A binder for the Veg protein of Bacillota must recognize a small target rich in both charged and hydrophobic side chains. Burying hydrophobic surface is generally favorable, but taking a charge out of water is costly unless a partner awaits it.

The target sequence is: MKPKTSIDSIRMKLDSHLGKRIKVRANEGRKRISVKEGILENTYPSIFVIRLDDESGRAVTWSYIDVLTDSVQIQFLEEAQEVSADS

The starting binder, a 126-residue nanobody, is: EVQLVESGGGVVQPGGSLRLSCAASGFTFSYYPMYWYRQAAGIERELIASISDSGVTRYVKSVKGRFTISRDNSENTMYLQMNSLRAEDTGLYYCAKDESYGGYPGPYDFRTYIYWGQGTLVTVSS

All structures and outcomes here come from comparing computed models of the complex, not from measurement. Numbering runs sequentially along each chain, without an antibody scheme. Each mutation is made in the working design, the best binder so far, which at the outset has no reliably predicted position on the target.

## Variant 1: Pro33→Leu

After Pro33→Leu in CDR1, the binder is predicted to bind more loosely. Leucine is larger and frees the backbone that proline restrains, but neither design is placed reliably enough for contacts to explain the result.

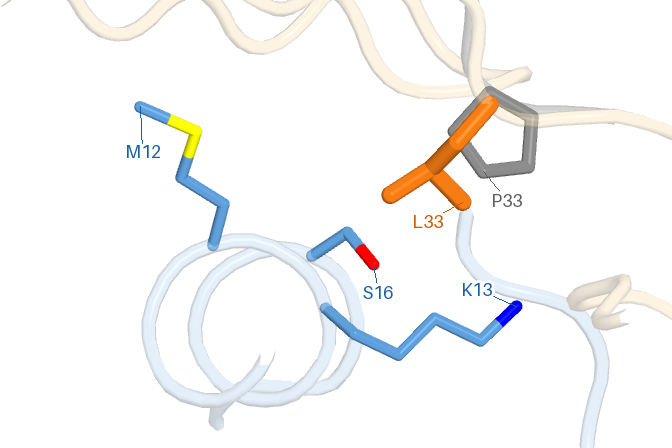
Pro33→Leu is overlaid in the new pose, with the old side chain gray, the new one orange and target Met12, Lys13 and Ser16 blue. Only one of the repeated predictions is pictured each time, with dashes for its possible hydrogen bonds; the discussion ignores those that don't recur across predictions.

## Variant 2: Tyr35→Glu

The Tyr35→Glu variant is expected to bind less avidly than the working design. An acid replaces an aromatic ring in CDR1, but with both placements uncertain, the cause remains open.

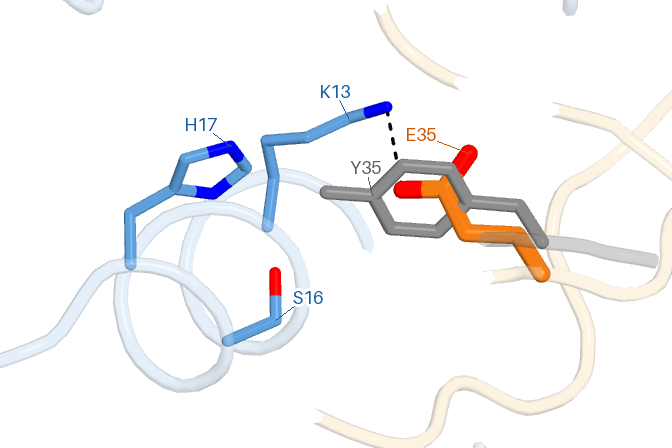
Tyr35→Glu is shown with target Lys13, Ser16 and His17.

## Variant 3: Thr112→Asp

Relative to the working design, Thr112→Asp is predicted to favor complex formation. The binder now takes a defined pose, in which this CDR3 aspartate rests against target Lys2 and forms a salt bridge with it. The charge pairing may help settle the complex, and the mutation is kept.

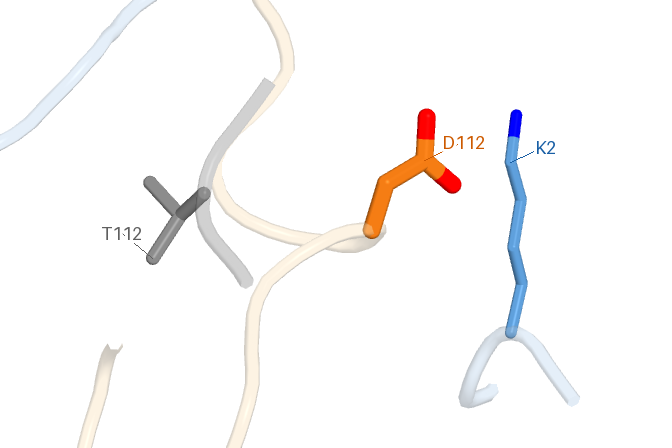
Thr112→Asp is overlaid in the new pose beside target Lys2.

## Variant 4: Ser100→Tyr

Ser100→Tyr is predicted to weaken binding greatly. The CDR3 serine lies against target Glu78, whereas the variant cannot be placed reliably. A bulky ring may not fit the space that serine occupies.

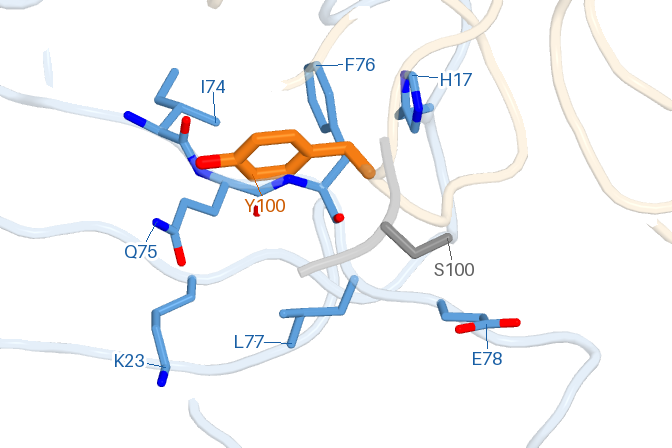
Ser100→Tyr is overlaid on the earlier pose near target His17, Phe76 and Glu78.

## Variant 5: Tyr35→Asn

For Tyr35→Asn, the computed binding outlook is strongly negative. Binder Tyr35 packs against target Lys13 and Ser16 and hydrogen-bonds to the serine; with asparagine, the pose becomes uncertain. Since glutamate also fares poorly here, polarity alone probably cannot replace the ring's reach and surface.

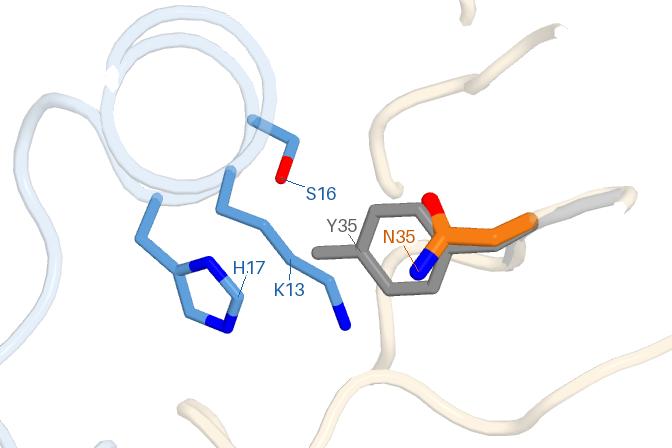
Tyr35→Asn is overlaid on the earlier pose near target Lys13, Ser16 and His17.

## Variant 6: Glu99→His

After Glu99→His, the binder is predicted to bind much more tightly, and the mutation is carried forward. Either CDR3 residue only grazes target Phe76, so direct contact does not explain the gain. Elsewhere, binder Tyr31 and Tyr32 gain packing against target Glu82, while Tyr32 loses a hydrogen bond to target Glu78 and binder Phe110 leaves target Ile10. Removing a negative charge may ease the approach to this acidic stretch.

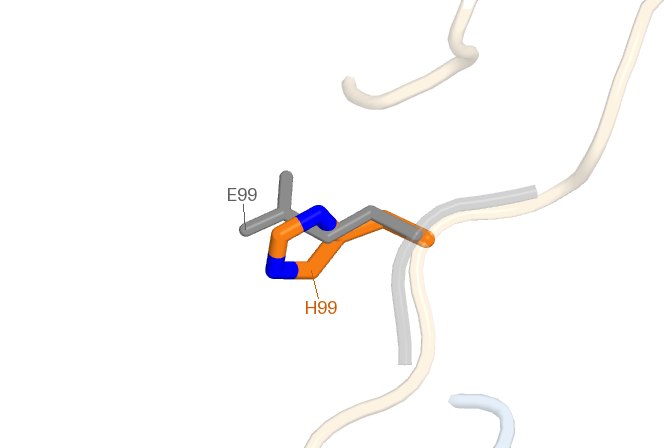
Glu99→His is shown with no target residue close enough to draw.

## Variant 7: Ile114→Trp

The Ile114→Trp variant is expected to bind far less avidly than the working design. This CDR3 isoleucine sits against target Pro3, and tryptophan leaves no dependable pose. The indole is probably too large for this nonpolar contact.

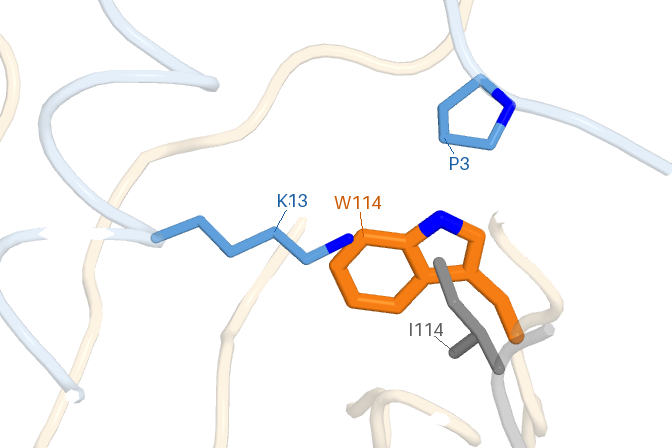
Ile114→Trp is shown with target Pro3 and Lys13.

## Variant 8: Asp112→Thr

In the models, the reversion Asp112→Thr seems to leave complex formation about unchanged. The salt bridge to target Lys2 gives way to glancing contact with Lys2 and Pro3. Binder Phe110 regains target Ile10, while binder Ile114 loses Pro3. The bridge thus appears dispensable once His99 is present, although the working design retains Asp112.

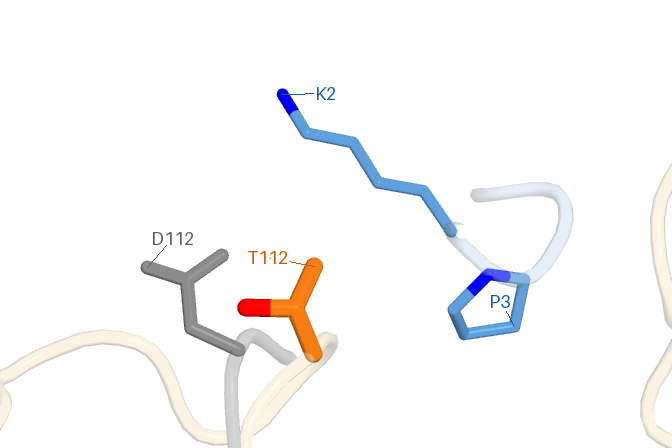
Asp112→Thr is shown with target Lys2 and Pro3.

## Variant 9: Asp98→Leu

Asp98→Leu is predicted to weaken binding severely. The CDR3 aspartate packs against target Lys13 and Phe76, forms a salt bridge with that lysine and hydrogen-bonds to target His17. Leucine has a similar shape but can make neither polar interaction, which plausibly explains why no reliable pose remains.

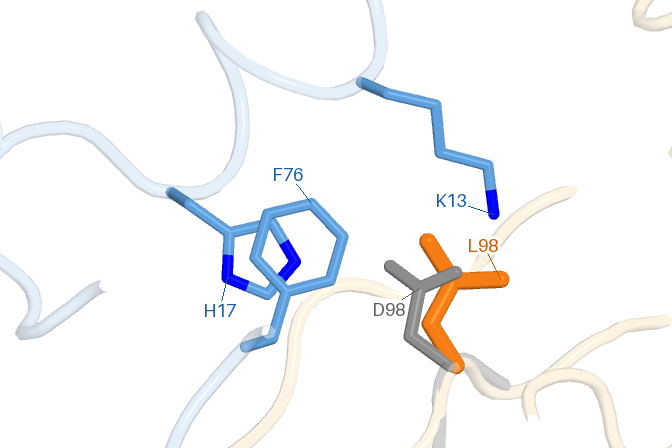
Asp98→Leu is overlaid on the earlier pose near target Lys13, His17 and Phe76.

## Variant 10: Tyr108→Thr

For Tyr108→Thr, the computed binding outlook is roughly neutral. The CDR3 tyrosine lies against target Gln75, whereas threonine only brushes Ile74 and Gln75, and binder Val60 loses contact with target Met12. These contacts apparently contribute little. The working design keeps tyrosine.

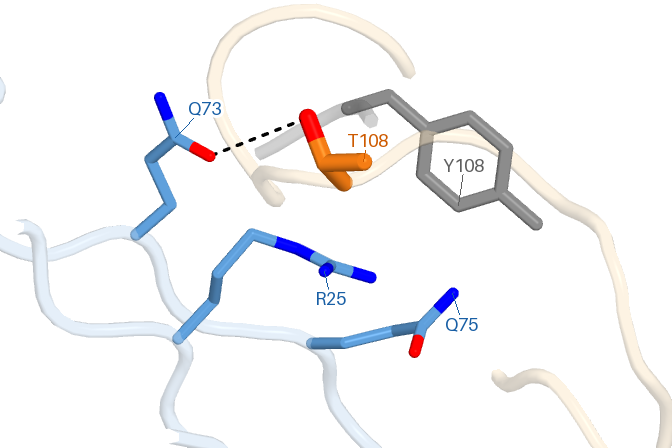
Tyr108→Thr is shown with target Arg25, Gln73 and Gln75.

## Variant 11: Asp109→Leu

After Asp109→Leu, the binder is expected to bind more loosely. The CDR3 aspartate contacts target Gln73 and hydrogen-bonds to the backbone of Ile74. In a shifted pose, leucine meets target Lys13, Ile74 and Phe76 and pairs backbones with Ile74. Other packing is gained too, but binder Tyr32, Pro33 and Asp98 lose packing against target Glu82, His17 and Lys13, respectively, which may outweigh the gains.

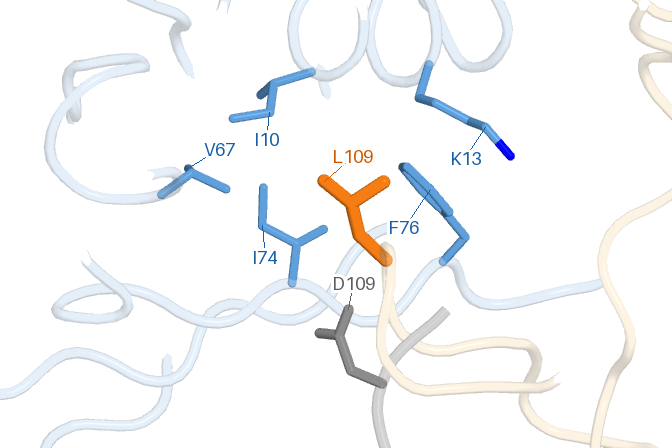
Asp109→Leu is overlaid in the new pose near target Lys13, Ile74 and Phe76.

## Variant 12: Tyr31→Arg

The Tyr31→Arg variant is predicted to bind more avidly and becomes the working design. The CDR1 tyrosine lies against target Glu79, Gln81 and Glu82, with a backbone hydrogen bond to target Lys20. Arginine instead forms a salt bridge with Glu82, plausibly a better match for this acidic segment.

The pose also shifts, so the bridge may not be the whole explanation. Binder Gly102 pairs backbones with target Phe76, and binder Tyr104 settles against target Thr5 and Ile10. Binder Tyr32, Asp98 and Tyr108 give up packing against target Glu82, Phe76 and Gln75, respectively.

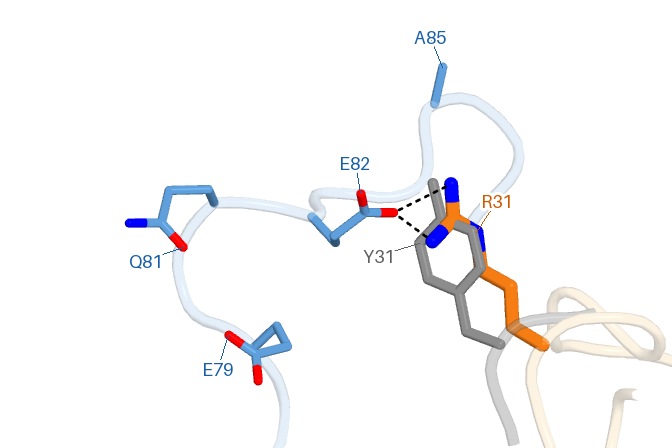
Tyr31→Arg is shown with target Glu79, Gln81 and Glu82.

## Variant 13: Tyr59→Phe

Relative to the working design, Tyr59→Phe is predicted to leave complex formation about the same. Both CDR2 rings merely skim target Met12, so the hydroxyl seems unimportant. Binder Tyr104 gains contact with target Phe76 without evident benefit, and the mutation is not kept.

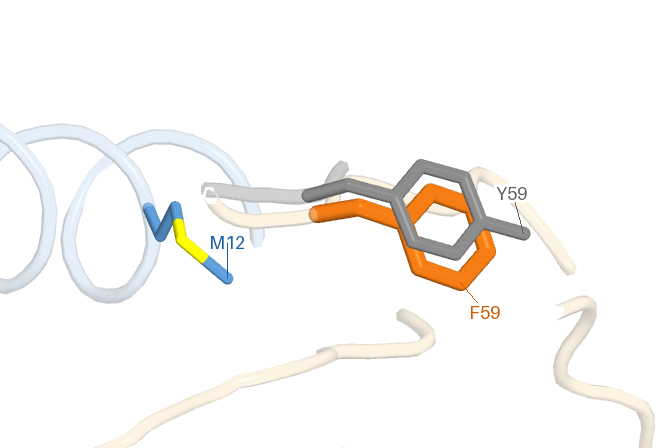
Tyr59→Phe is shown with target Met12.

## Variant 14: Gly103→Ile

Gly103→Ile is computed to weaken binding. The CDR3 glycine lightly touches target Ile74 and Phe76; in a shifted pose, isoleucine grazes target Glu37 and Val83. Binder Asp98 and Phe110 gain contacts, but Gly102 loses its backbone bond and Tyr104 leaves target Thr5 and Ile10. Glycine may permit a loop shape that a branched side chain resists.

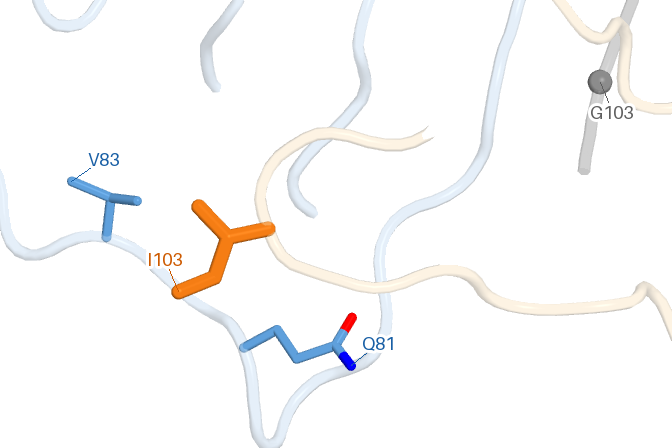
Gly103→Ile is overlaid in the new pose near target Gln81 and Val83.

## Variant 15: Ile114→Asp

For Ile114→Asp, the predicted binding outlook is strongly negative. Packing against target Pro3 gives way to a salt bridge with target Lys13, while binder Asp98 loses its own bridge to that lysine. The shifted pose adds some contacts but also breaks the Gly102 backbone bond. Together with the tryptophan result, this suggests that position 114 needs a moderately sized nonpolar side chain.

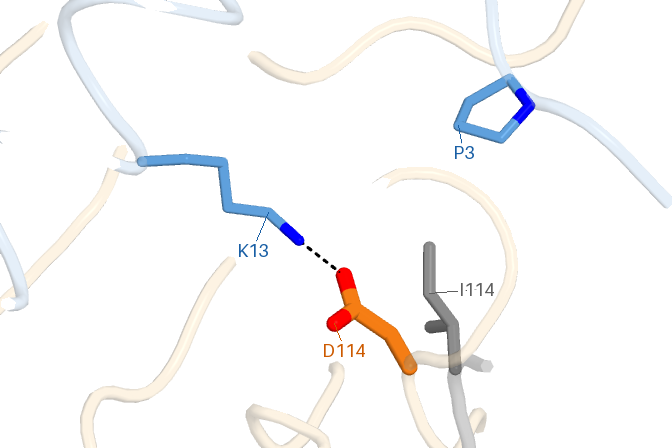
Ile114→Asp is shown with target Pro3 and Lys13.

## Variant 16: Asp109→Trp

After Asp109→Trp, the binder is predicted to bind more loosely. In the current pose, the aspartate has a backbone hydrogen bond to target Lys2. Tryptophan instead lies against target Arg25 and Gln73, and binder Gly102 and Tyr104 lose contacts. As with leucine, a hydrophobic residue here seems to draw the binder into a less favorable pose.

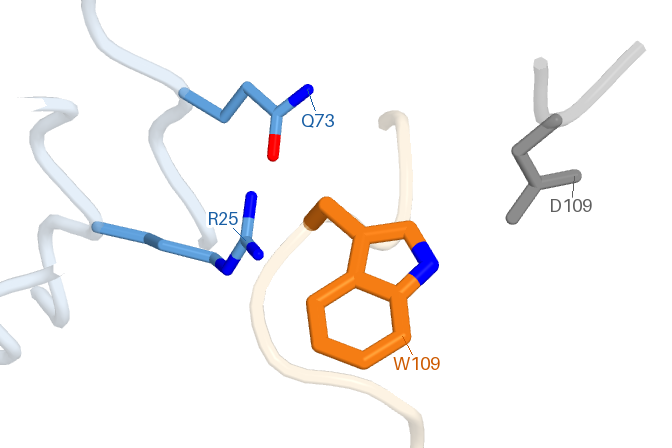
Asp109→Trp is overlaid in the new pose near target Arg25 and Gln73.

## Variant 17: Asp53→Leu

The Asp53→Leu variant is expected to bind less avidly than the working design. The CDR2 aspartate forms a salt bridge with target Lys20, whereas leucine touches the lysine without balancing its charge. That loss may drive the accompanying shift, in which binder Asp98, Tyr101 and Phe110 gain contacts while Gly102 and Tyr104 lose them.

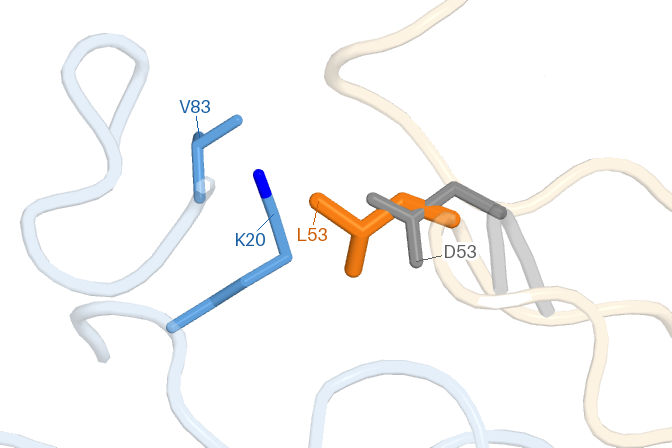
Asp53→Leu is shown with target Lys20 and Val83.

## What the predictions favor

The best design carries Tyr31→Arg + Glu99→His + Thr112→Asp. Its interface is modelled with confidence, and it is predicted to bind far better than the start.

Its sequence is: EVQLVESGGGVVQPGGSLRLSCAASGFTFSRYPMYWYRQAAGIERELIASISDSGVTRYVKSVKGRFTISRDNSENTMYLQMNSLRAEDTGLYYCAKDHSYGGYPGPYDFRDYIYWGQGTLVTVSS

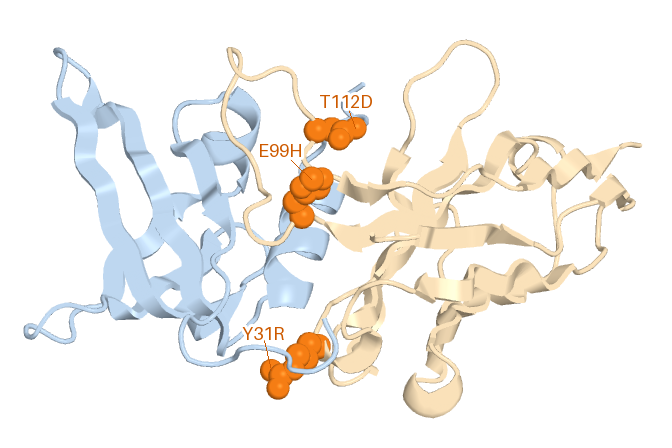
The final complex shows the target in pale blue and the binder in pale orange, with side chains that differ from the start as orange spheres.

The predictions favor charges matched to particular partners: binder Asp98 with target Lys13, Asp53 with Lys20, and Arg31 with Glu82. Binder Arg58 also pairs with target Asp15, though no variant tests it. Histidine is strongly preferred to glutamate at binder position 99, apparently indirectly, whereas Asp112 helps early but later seems optional.

For packing, the models favor binder Tyr35 against target Lys13 and Ser16, Pro33 against Ser16, and Ile114 against Pro3, which binder framework residues Tyr37, Arg45 and Trp116 also contact. Small residues are preferred at binder positions 100 and 103. In that same loop, Gly102 and Tyr104 pair backbones with target Phe76 and Ile74, and the tyrosine packs against target Ile10, Val67 and Ile74.

Binder positions 59 and 108 tolerate the changes tried. The predictions argue against hydrophobic replacements for the aspartates at 53, 98 and 109, smaller polar residues at 35, bulk at 100 or 103, and either a large ring or an acid at 114.